How a two-helix minibinder meets a BadM/Rrf2 family regulator

The target is a transcriptional regulator of the BadM/Rrf2 family, from the Bacteroidota/Chlorobiota group, and the sequence shown may be only one domain of it. Proteins of this family typically bind DNA to control genes.

Target sequence: MFSRACEYGLRAVLYLASLNHDGYVSIREIGERLNISVPFLTKIFQKLTQAGLMQSLRGPSGGVMFARSPEEITLFDVIVAIDGPDLFTECVLGLPGCGEATPCPLHDHWKEVRNPIRNLFASTTLADMARRMQEARLRLTA

The binder is a minibinder of 65 residues, built as two helices joined by a short loop.

Starting design: DDNDDLDKLERALLRNLEKFRRQLKRLIRLFMDGDDAEKAIDEFSKFFDNFEKKIRKVFKKKRKQ

Predicted structure:
């Protein structure tokens, strides 16, 4: 199902999107804010960079920043970058060759669960999440 | 022995599905407002409940064969 890396990666990119910061943010700062080890976050951000969602800069003033607008990055994009597409395409039993052409007995029933989840994640951007969190914070203070 | 293997596979699948349900609830609550989050969780819970019933039916049928 979702890996720990994927769960922490979503929290990390949501934090970055909520900062509304123009520039690099250090991985150490992210780790301290979210209580996630720097080595673990470094591996996550390497995958996000390889997928073209993030860019990085080495050195003491470096860190990570979005390579594409948070308006263009979906939750689906982040999950696929970290865990790959298998959650949304693979048979729930993990059988080789199971799919639309040679479905296992559970394949069609699993699609009834999986497809709504995929659609929710593919229709939700990081900017949507950041706006919703900001609006919730404003309601709490008002 | 074959029924023991089917029992182990069924339990492993149901445990993994329950783990996934918990992960999904956490994610939904992270990015949706309270009432909308609970509505979505309730809807997905119905899908998961139905799927668990179908898992149990499939494994029961295989044990009879």
């Amino acid at each position: 199902m979702f890996s720990r890396a994927c769960e922490y990666g979503l929290r990390a990119v949501l934090y970055l999107a909520s900062l509304n910061h123009d520039g690099y943010v250090s991985i150490r700062e992210i780790g301290e804010r979210l209580n996630i080890s720097v080595p673990f976050l470094t591996k996550i951000f390497q995958k996000l960079t390889q997928a073209g969602l993030m860019q990085s800069l080495r050195g003491p003033s470096g860190g990570v920043m979005f390579a594409r607008s948070p308006e263009e990055i979906t939750l689906f994009d982040v999950i696929v970058a970290i865990d790959g597409p298998d959650l949304f395409t693979e048979c729930v039993l993990g059988l080789p060759g199971c799919g639309e052409a040679t479905p296992c007995p559970l394949h069609d029933h699993w699609k009834e669960v999986r497809n709504p989840i995929r659609n929710l994640f593919a229709s939700t951007t990081l900017a949507d999440m950041a706006r919703r969190m900001q609006e919730a914070r404003l309601r709490l203070t008002a | 022995d074959d029924n023991d293997d089917l029992d182990k596979l069924e339990r492993a699948l149901l445990r993994n599905l329950e783990k996934f349900r918990r992960q999904l609830k956490r994610l939904i609550r992270l990015f949706m407002d309270g009432d909308d989050a609970e509505k979505a969780i309730d809807e997905f819970s119905k899908f998961f409940d139905n799927f668990e019933k179908k898992i149990r039916k499939v494994f029961k049928k295989k044990r009879k064969q």

Every structure here is a computed model of the target and binder together, and every outcome is a prediction drawn from such models, not a measurement.

In the starting model, both binder helices lie against the target. On helix 1, Phe20 sits among the target's Met1, Phe2, Leu87, Trp110 and Ile117. Leu24, Leu27, Leu30 and Phe31 continue the greasy stripe, reaching target residues such as Leu10, Leu14, Leu75, Leu120 and Phe121. Two polar residues work beside them: Gln23 hydrogen-bonds to Glu7 and to the backbone of Phe2, and Arg26 forms a salt bridge with Glu7. On helix 2, Phe44, Phe47, Phe48 and Phe51 cover a surface running from Leu120 and Pro116 to Leu106, while Lys54 pairs with Glu112 and hydrogen-bonds to His109. Each design below changes one or two residues of the parent, meaning the best design so far, which at first is the starting design.

What happens if L17F puts a larger aromatic ring on helix 1 while M32T puts a small polar side chain in the loop? Predicted affinity falls, and the parent stays. In the parent, Leu17 only grazes the target's Trp110 and Met32 only grazes Arg132. The model does not place the new side chains reliably, and such slight contacts do not explain the drop.

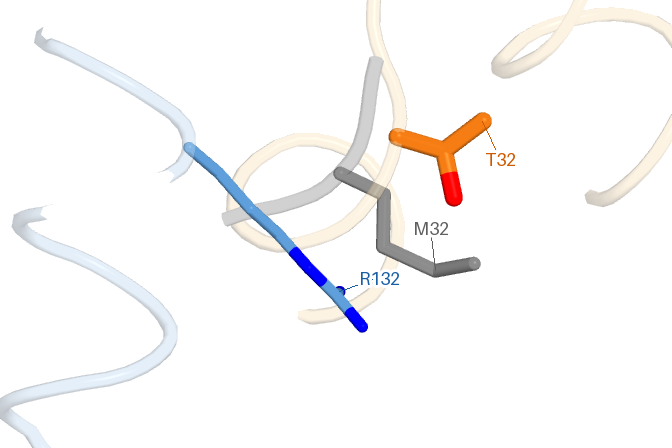
The M32T mutation laid onto the parent's pose, with the old side chain gray, the new one orange and the target's Arg132 blue. Here and below, any dashes link polar atoms that lie close in one sampled model; the discussion ignores those that don't recur across predictions.

Can Leu24 and Lys54 be exchanged for residues of similar length, through L24M and K54Q? This design comes out far behind in the prediction, so neither mutation is kept. Leu24 rests on the target's Ile117 and Phe121, and Lys54 has its salt bridge with Glu112 and its hydrogen bond to His109. The new pose is too uncertain to read. Glutamine has no charge, so losing the pairing with Glu112 may be part of the cost, though the two mutations cannot be separated.

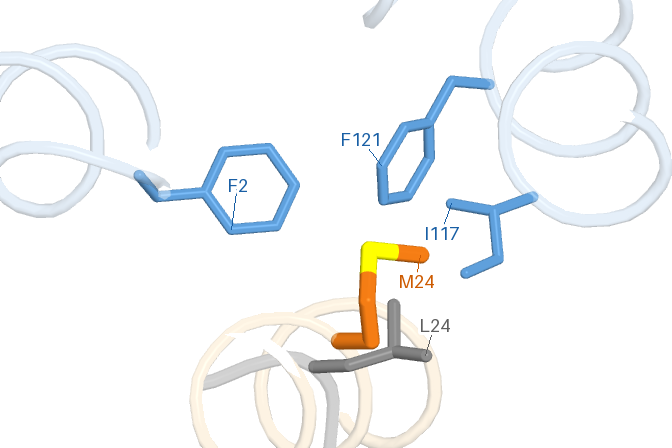
The L24M mutation laid onto the parent's pose, with the target's Phe2, Ile117 and Phe121.

How does the interface take a negative charge at position 23, by Q23E, together with a flexible, non-aromatic side chain at position 51, by F51M? Computed binding goes down sharply, and the parent is unchanged. Gln23 bonds to the target's Glu7 and the backbone of Phe2, while Phe51 lies among Val92, Leu106, His109, Trp110 and Val113. No dependable new contacts can be read from the model. One plausible reason is that Glu23 would place a negative charge near the target's own Glu7, but F51M could equally be responsible.

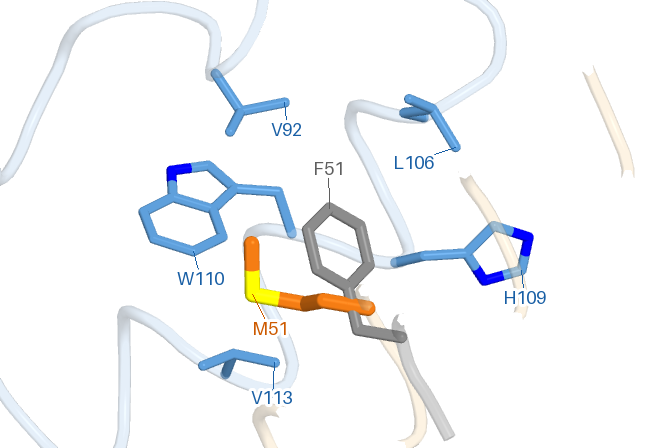
The F51M mutation laid onto the parent's pose, with the target's Val92, Leu106, His109, Trp110 and Val113.

What if Phe20 gives up its ring, by F20M, while the loop's Asp33 loses its charge, by D33S? The pair is predicted to diminish binding, and the parent carries on. Phe20 touches the target's Met1, Phe2, Leu87, Trp110 and Ile117, whereas Asp33 has only a slight contact with Arg139. With the new pose uncertain, the loss may reflect the missing aromatic ring, the missing charge, or both.

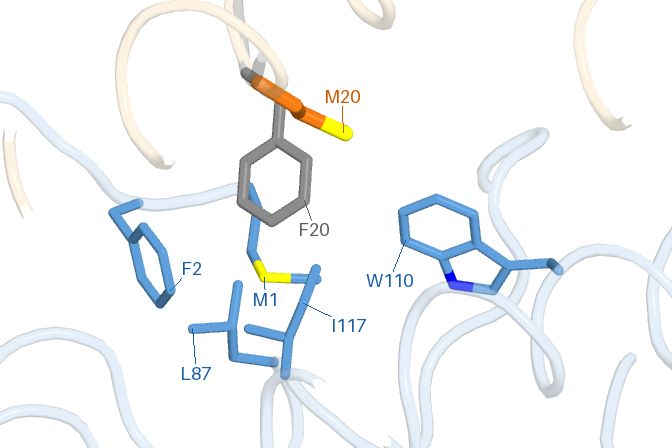
The F20M mutation, with the target's Met1, Phe2, Leu87, Trp110 and Ile117.

Would an acid do in place of Leu30, by L30D alone? It is computed to be unfavorable, and the leucine remains. Leu30 sits against the target's Leu14. The model gives no trustworthy position for Asp30, but a charged side chain is a poor partner for a greasy one, which is the likely reason here.

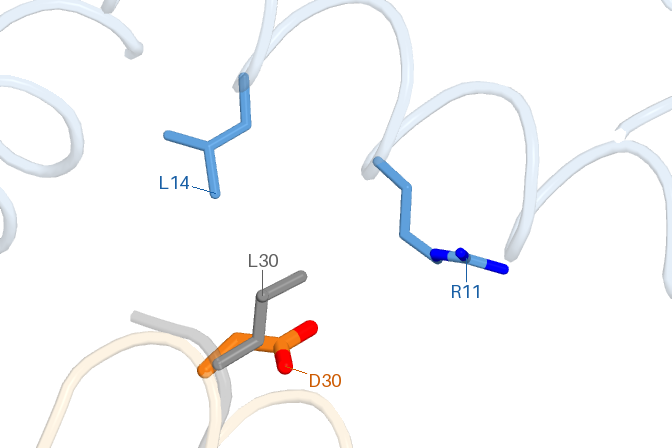
The L30D mutation laid onto the parent's pose, with the target's Arg11 and Leu14.

Next to it, how much rides on Phe31 if F31S shrinks it to a small polar residue, with D33T removing the loop's charge as well? Predicted affinity falls a long way, and both mutations are dropped. Phe31 reaches the target's Leu75, Leu120, Phe121, Thr124 and Met129, and its backbone hydrogen-bonds to Arg132. Asp33 again has only a light contact with Arg139. The new contacts are unclear, but serine is too small and polar to fill the place of a phenylalanine, which probably accounts for some of the loss.

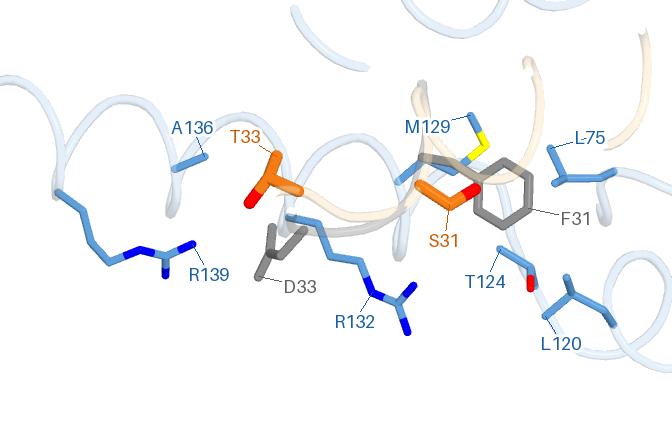
The F31S and D33T mutations laid onto the parent's pose, with the target's Leu75, Leu120, Thr124, Met129, Arg132, Ala136 and Arg139.

On helix 2, can Phe44 be cut back to a methyl group, by F44A, if M32Y adds an aromatic ring in the loop? The design comes out behind in the prediction, and the parent holds. Phe44 covers the target's Pro116, Ile117 and Leu120, while Met32 has little contact with anything but Arg132. Neither new side chain is placed with confidence. Alanine would cover much less greasy surface, a likely contributor, although M32Y is not tested apart from it.

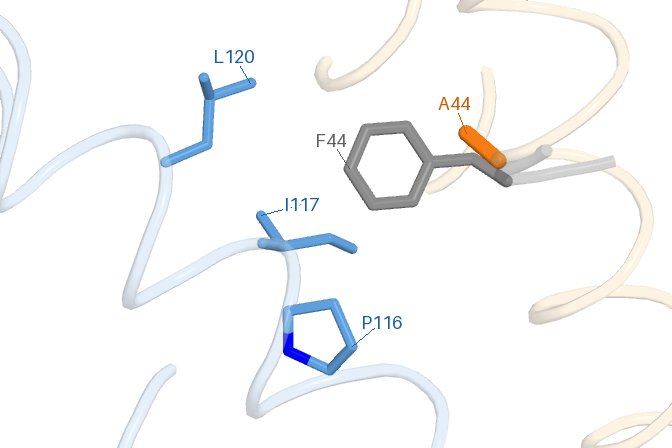
The F44A mutation laid onto the parent's pose, with the target's Pro116, Ile117 and Leu120.

What does the pair N16K and F20L do, with a longer, positively charged side chain at position 16 and a smaller, non-aromatic one at position 20? Predicted affinity rises, and both mutations enter the parent. Asn16 had a bare contact with the target's Met1, and Lys16 now rests firmly against it. Leu20 keeps Met1, Phe2, Leu87 and Trp110 but gives up Ile117, which Phe48 loses too. The better contact at Lys16 may help, but the model does not show which mutation matters more.

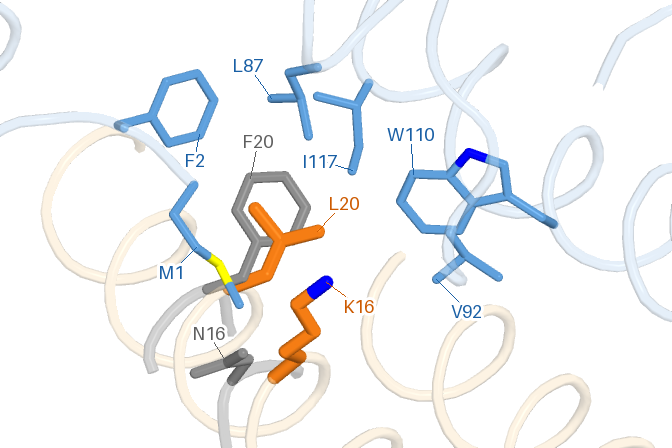
The F20L and N16K mutations, with the target's Met1, Phe2, Leu87, Val92, Trp110 and Ile117.

Does Phe47 need its ring, or will the branched side chain of F47I serve? It serves: computed binding goes up, and Ile47 joins the parent. Phenylalanine and isoleucine both lie against the target's Val113 and Pro116, so the contacts do not explain the gain. They do show that a greasy side chain without a ring can cover the same two residues.

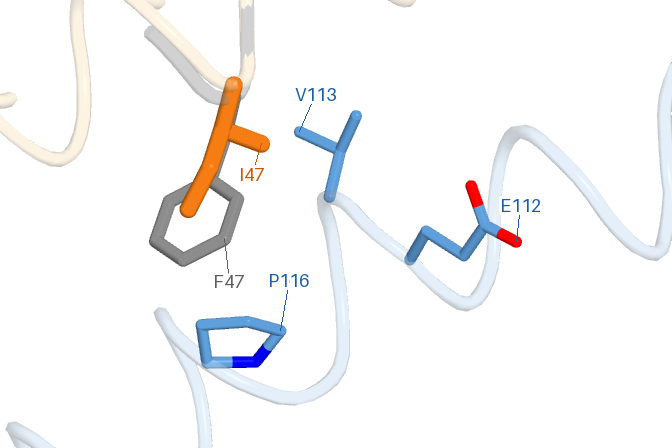
The F47I mutation, with the target's Glu112, Val113 and Pro116.

What if two neighbors on helix 1 both turn aromatic, by Q23F and L27Y? The result is strongly unfavorable in the computation, and the parent keeps Gln23 and Leu27. Phe23 still touches the target's Phe2 and Glu7 but has lost the hydrogen bonds to Glu7 and the Phe2 backbone. Tyr27 keeps Leu10 and Phe121, trades Phe2 for Leu75, and Leu30 and Phe31 lose contacts nearby. A phenylalanine side chain cannot hydrogen-bond as glutamine does, which may be one cause, with the bulk of Tyr27 possibly another.

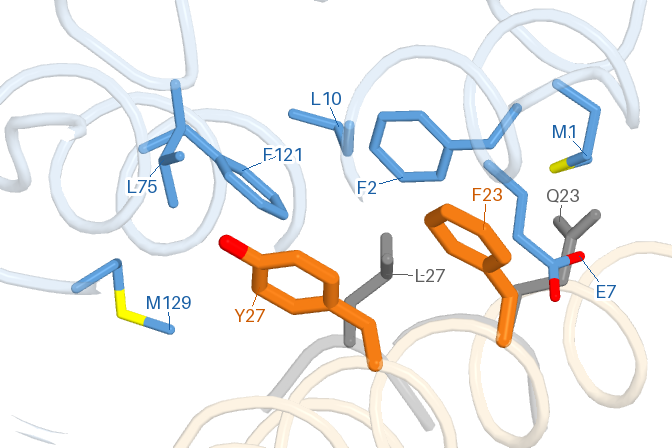
The L27Y and Q23F mutations, with the target's Met1, Phe2, Glu7, Leu10, Leu75, Phe121 and Met129.

Is there room for a still larger ring at position 51, by F51W alone? Predicted affinity falls steeply, so Phe51 stays. It lies among the target's Val92, Leu106, His109, Trp110 and Val113. The pose of Trp51 is uncertain, but since tryptophan is also greasy and aromatic, its extra size is the likeliest problem.

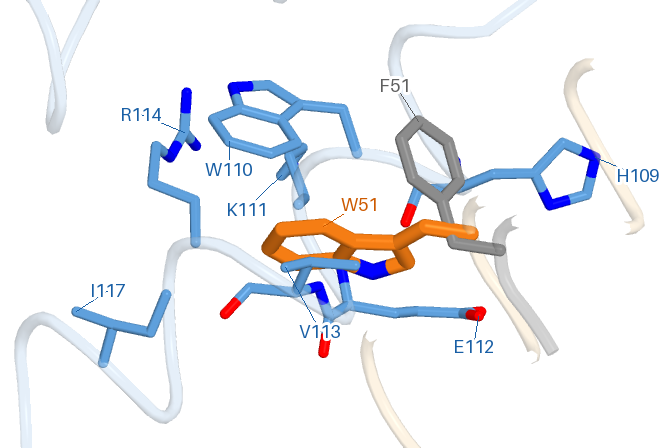
The F51W mutation laid onto the parent's pose, with the target's His109, Trp110, Lys111, Glu112, Val113, Arg114 and Ile117.

How about a positive charge at position 20, by L20K, beside a ring at position 24, by L24F? This pair falls far behind in the prediction and is not carried forward. Leu20 is in contact with the target's Phe2 and Trp110, and Leu24 with Ile117 and Phe121. The model leaves the new contacts unsettled. A charge among greasy neighbors is a reasonable suspect, though L24F shares the blame until tested alone.

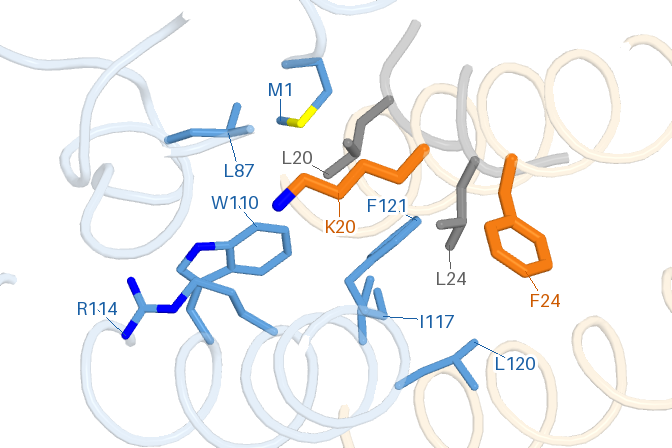
The L20K and L24F mutations, with the target's Met1, Leu87, Trp110, Arg114, Ile117, Leu120 and Phe121.

And if L24F is joined by L20G, which removes the side chain at position 20 altogether? Computed binding again goes down by a large margin, and the parent is kept. Phe24 does hold Ile117 and Phe121 and adds Leu120, but Gly20 has only a faint contact with Met1. Lys16 also loses Met1, and Gln23 exchanges its bond to Glu7 for one to the backbone of Met1. The lost bulk at position 20 probably hurts more than Phe24's extra contact helps.

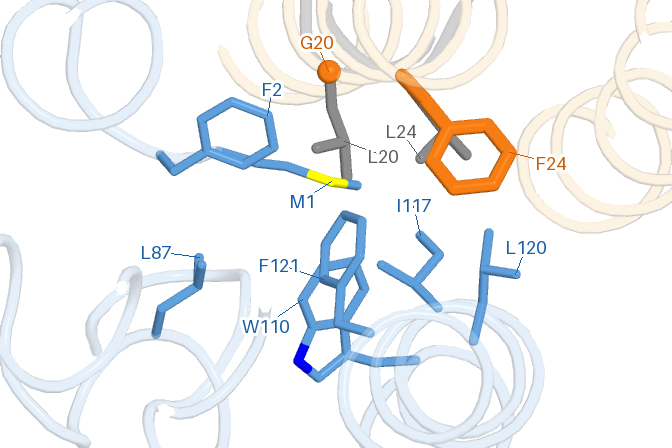
The L24F and L20G mutations, with the target's Met1, Phe2, Leu87, Trp110, Ile117, Leu120 and Phe121.

What becomes of the stretch around positions 30 and 31 when both turn to isoleucine, by L30I and F31I? The pair is predicted to boost binding, and both isoleucines pass into the parent. Ile30 moves from the target's Leu14 to Glu7 and Arg11. Ile31 keeps Leu75, Leu120, Phe121 and Met129, losing only Thr124. Leu20 gains Leu87 and Leu27 gains Glu7, while Gln23 loses its bond to Glu7. Both positions stay greasy, but this mixed exchange does not say why the result improves or which mutation is responsible.

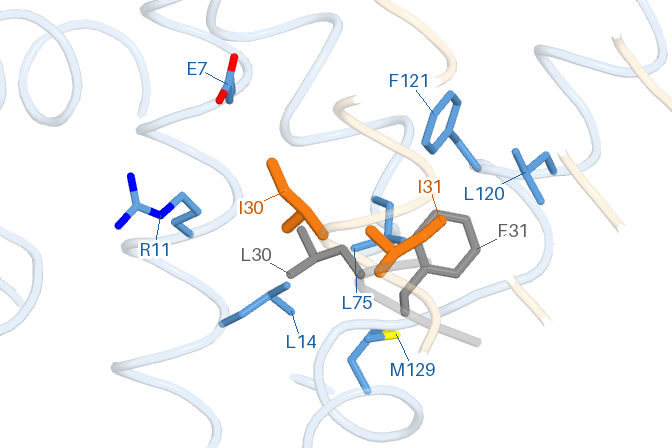
The F31I and L30I mutations, with the target's Glu7, Arg11, Leu14, Leu75, Leu120, Phe121 and Met129.

Can position 51 turn polar, by F51Q, while D33E lengthens the acid in the loop? Predicted affinity drops heavily, and the parent remains. Phe51 has the same five target neighbors as before, and Asp33 now merely brushes Ala136. The new pose cannot be trusted in detail. A polar glutamine is a poor substitute for a ring in largely greasy surroundings, which is the probable reason, with D33E's share unknown.

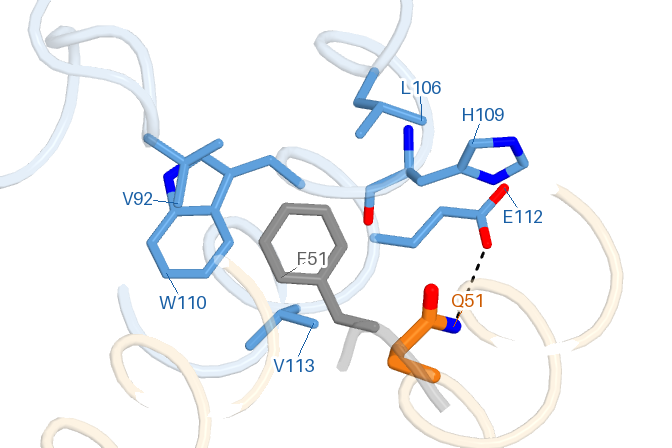
The F51Q mutation, with the target's Val92, Leu106, His109, Trp110, Glu112 and Val113.

With nothing else altered, what does L20Q do? It is computed to be highly unfavorable, and Leu20 stays. The leucine touches the target's Met1, Phe2, Leu87 and Trp110, but Gln20 holds only Met1. Lys19 lets go of Met1 as well, and a new contact from Phe48 to Ile117 does not make up for this. Glutamine's polarity suits these greasy neighbors badly, and here no second mutation clouds the reading.

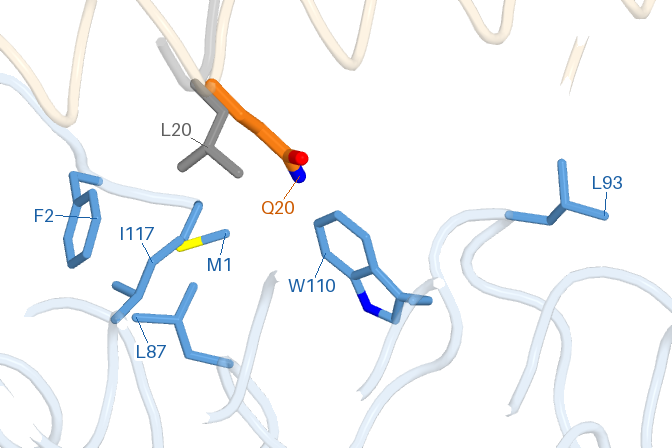
The L20Q mutation, with the target's Met1, Phe2, Leu87, Leu93, Trp110 and Ile117.

Would a shorter greasy side chain do at position 20, by L20V, with F44R bringing a positive charge to helix 2? The design lands far behind the parent in the prediction, and neither mutation is kept. Val20 holds Phe2 and Leu87 but loses Met1 and Trp110. Arg44 has only weak contact with Pro116 and Leu120, where Phe44 also covered Ile117. Valine's smaller size and arginine's charge could both contribute.

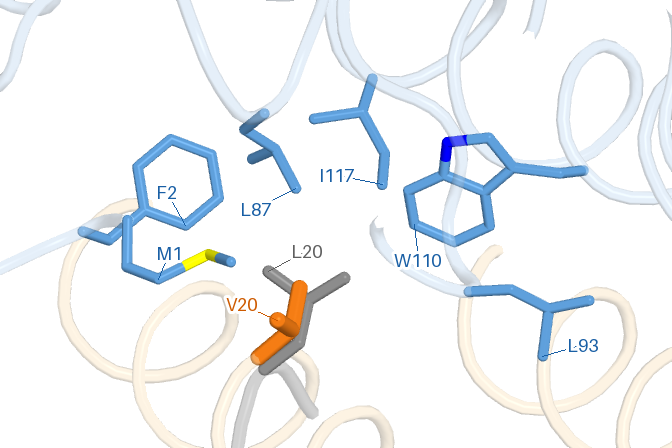
The L20V mutation, with the target's Met1, Phe2, Leu87, Leu93, Trp110 and Ile117.

What if the charge at position 19 is kept in a different shape, by K19R, and N50D adds an acid on helix 2? Predicted affinity holds about level, so the parent is retained. Arg19 has a looser contact with the target's Met1 than Lys19, while Leu9 gains Leu93. Position 50 has no lasting contact with the target before or after. These small changes fit a result that hardly moves.

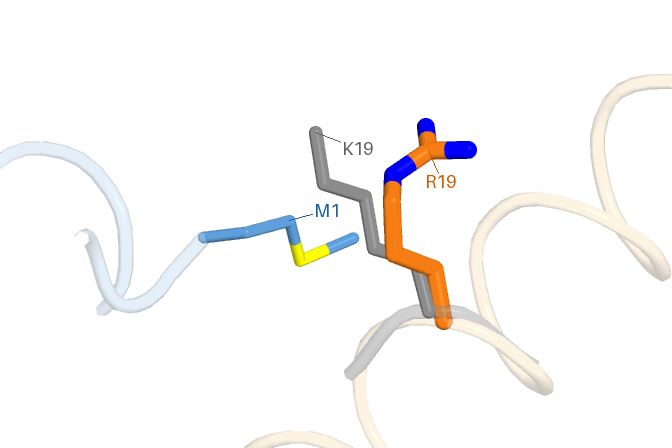
The K19R mutation, with the target's Met1.

Finally, can Lys16 become greasy, by K16L, while Phe44 becomes polar, by F44Q? Computed binding goes down markedly, and the parent stands. Lys16 now lies against the target's Leu93, and Phe44 still covers Pro116, Ile117 and Leu120. The replacements have no reliable placement. Polar glutamine at a greasy site is a likely part of the trouble, but K16L is not tested alone.

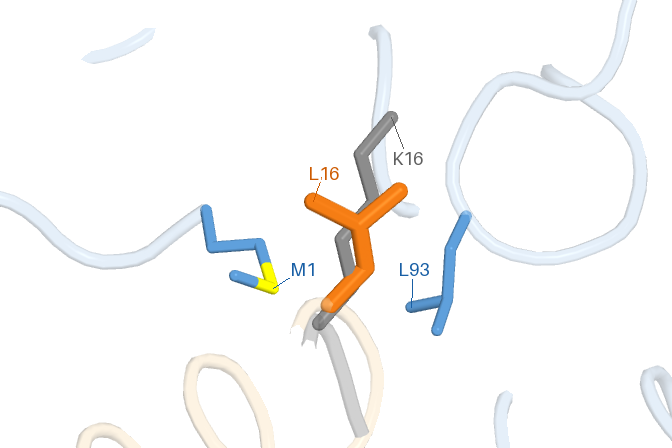
The K16L mutation laid onto the parent's pose, with the target's Met1 and Leu93.

The best design overall therefore carries N16K, F20L, F47I, L30I and F31I, and it is predicted to bind far better than the start.

Final design: DDNDDLDKLERALLRKLEKLRRQLKRLIRIIMDGDDAEKAIDEFSKIFDNFEKKIRKVFKKKRKQ

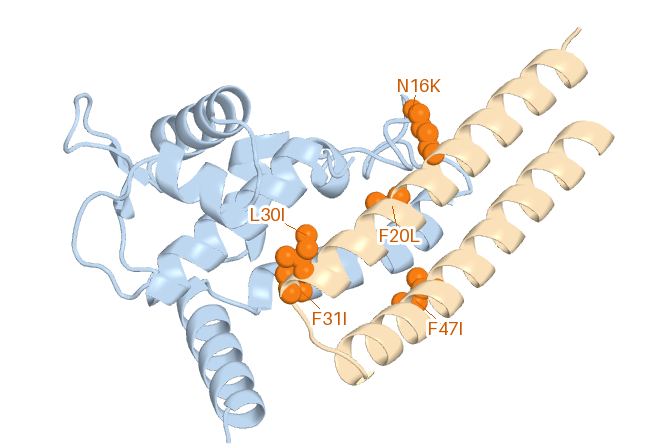
The whole final complex, with the target pale blue, the binder pale orange and the side chains that differ from the start as orange spheres.

What does this target want from a binder? The predictions favor a continuous greasy face across both helices, with a few polar contacts at its edge. Position 20 carries much of it. Leucine is the best residue tried there, beside Met1, Phe2, Leu87 and Trp110, and glutamine alone is enough to cost a great deal. Methionine, lysine, glycine and valine also do poorly, though always with a partner mutation.

Position 51 favors phenylalanine among Val92, Leu106, His109, Trp110 and Val113. Tryptophan fails there on its own, and methionine and glutamine fail in pairs. Position 44 also seems to want its phenylalanine against Pro116, Ile117 and Leu120, since alanine, arginine and glutamine all come out behind, each in company. Position 47 does better with isoleucine.

Further along helix 1, positions 30 and 31 favor greasy side chains, with isoleucine at both in the best design. An acid at 30 is unfavorable by itself, and serine at 31 looks poor in a pair. Leucine at 24 and 27 is the safer choice, though its replacements were never tested alone.

At the polar edge, glutamine at 23 seems worth keeping for its bond to the backbone of Phe2, and Arg26 for its salt bridge with Glu7, although Arg26 itself was never varied. Lysine at 16 belongs to a successful pair. What to avoid, as far as these models can tell, is charge or polarity within the greasy face, and side chains too small or too large for positions 20 and 51.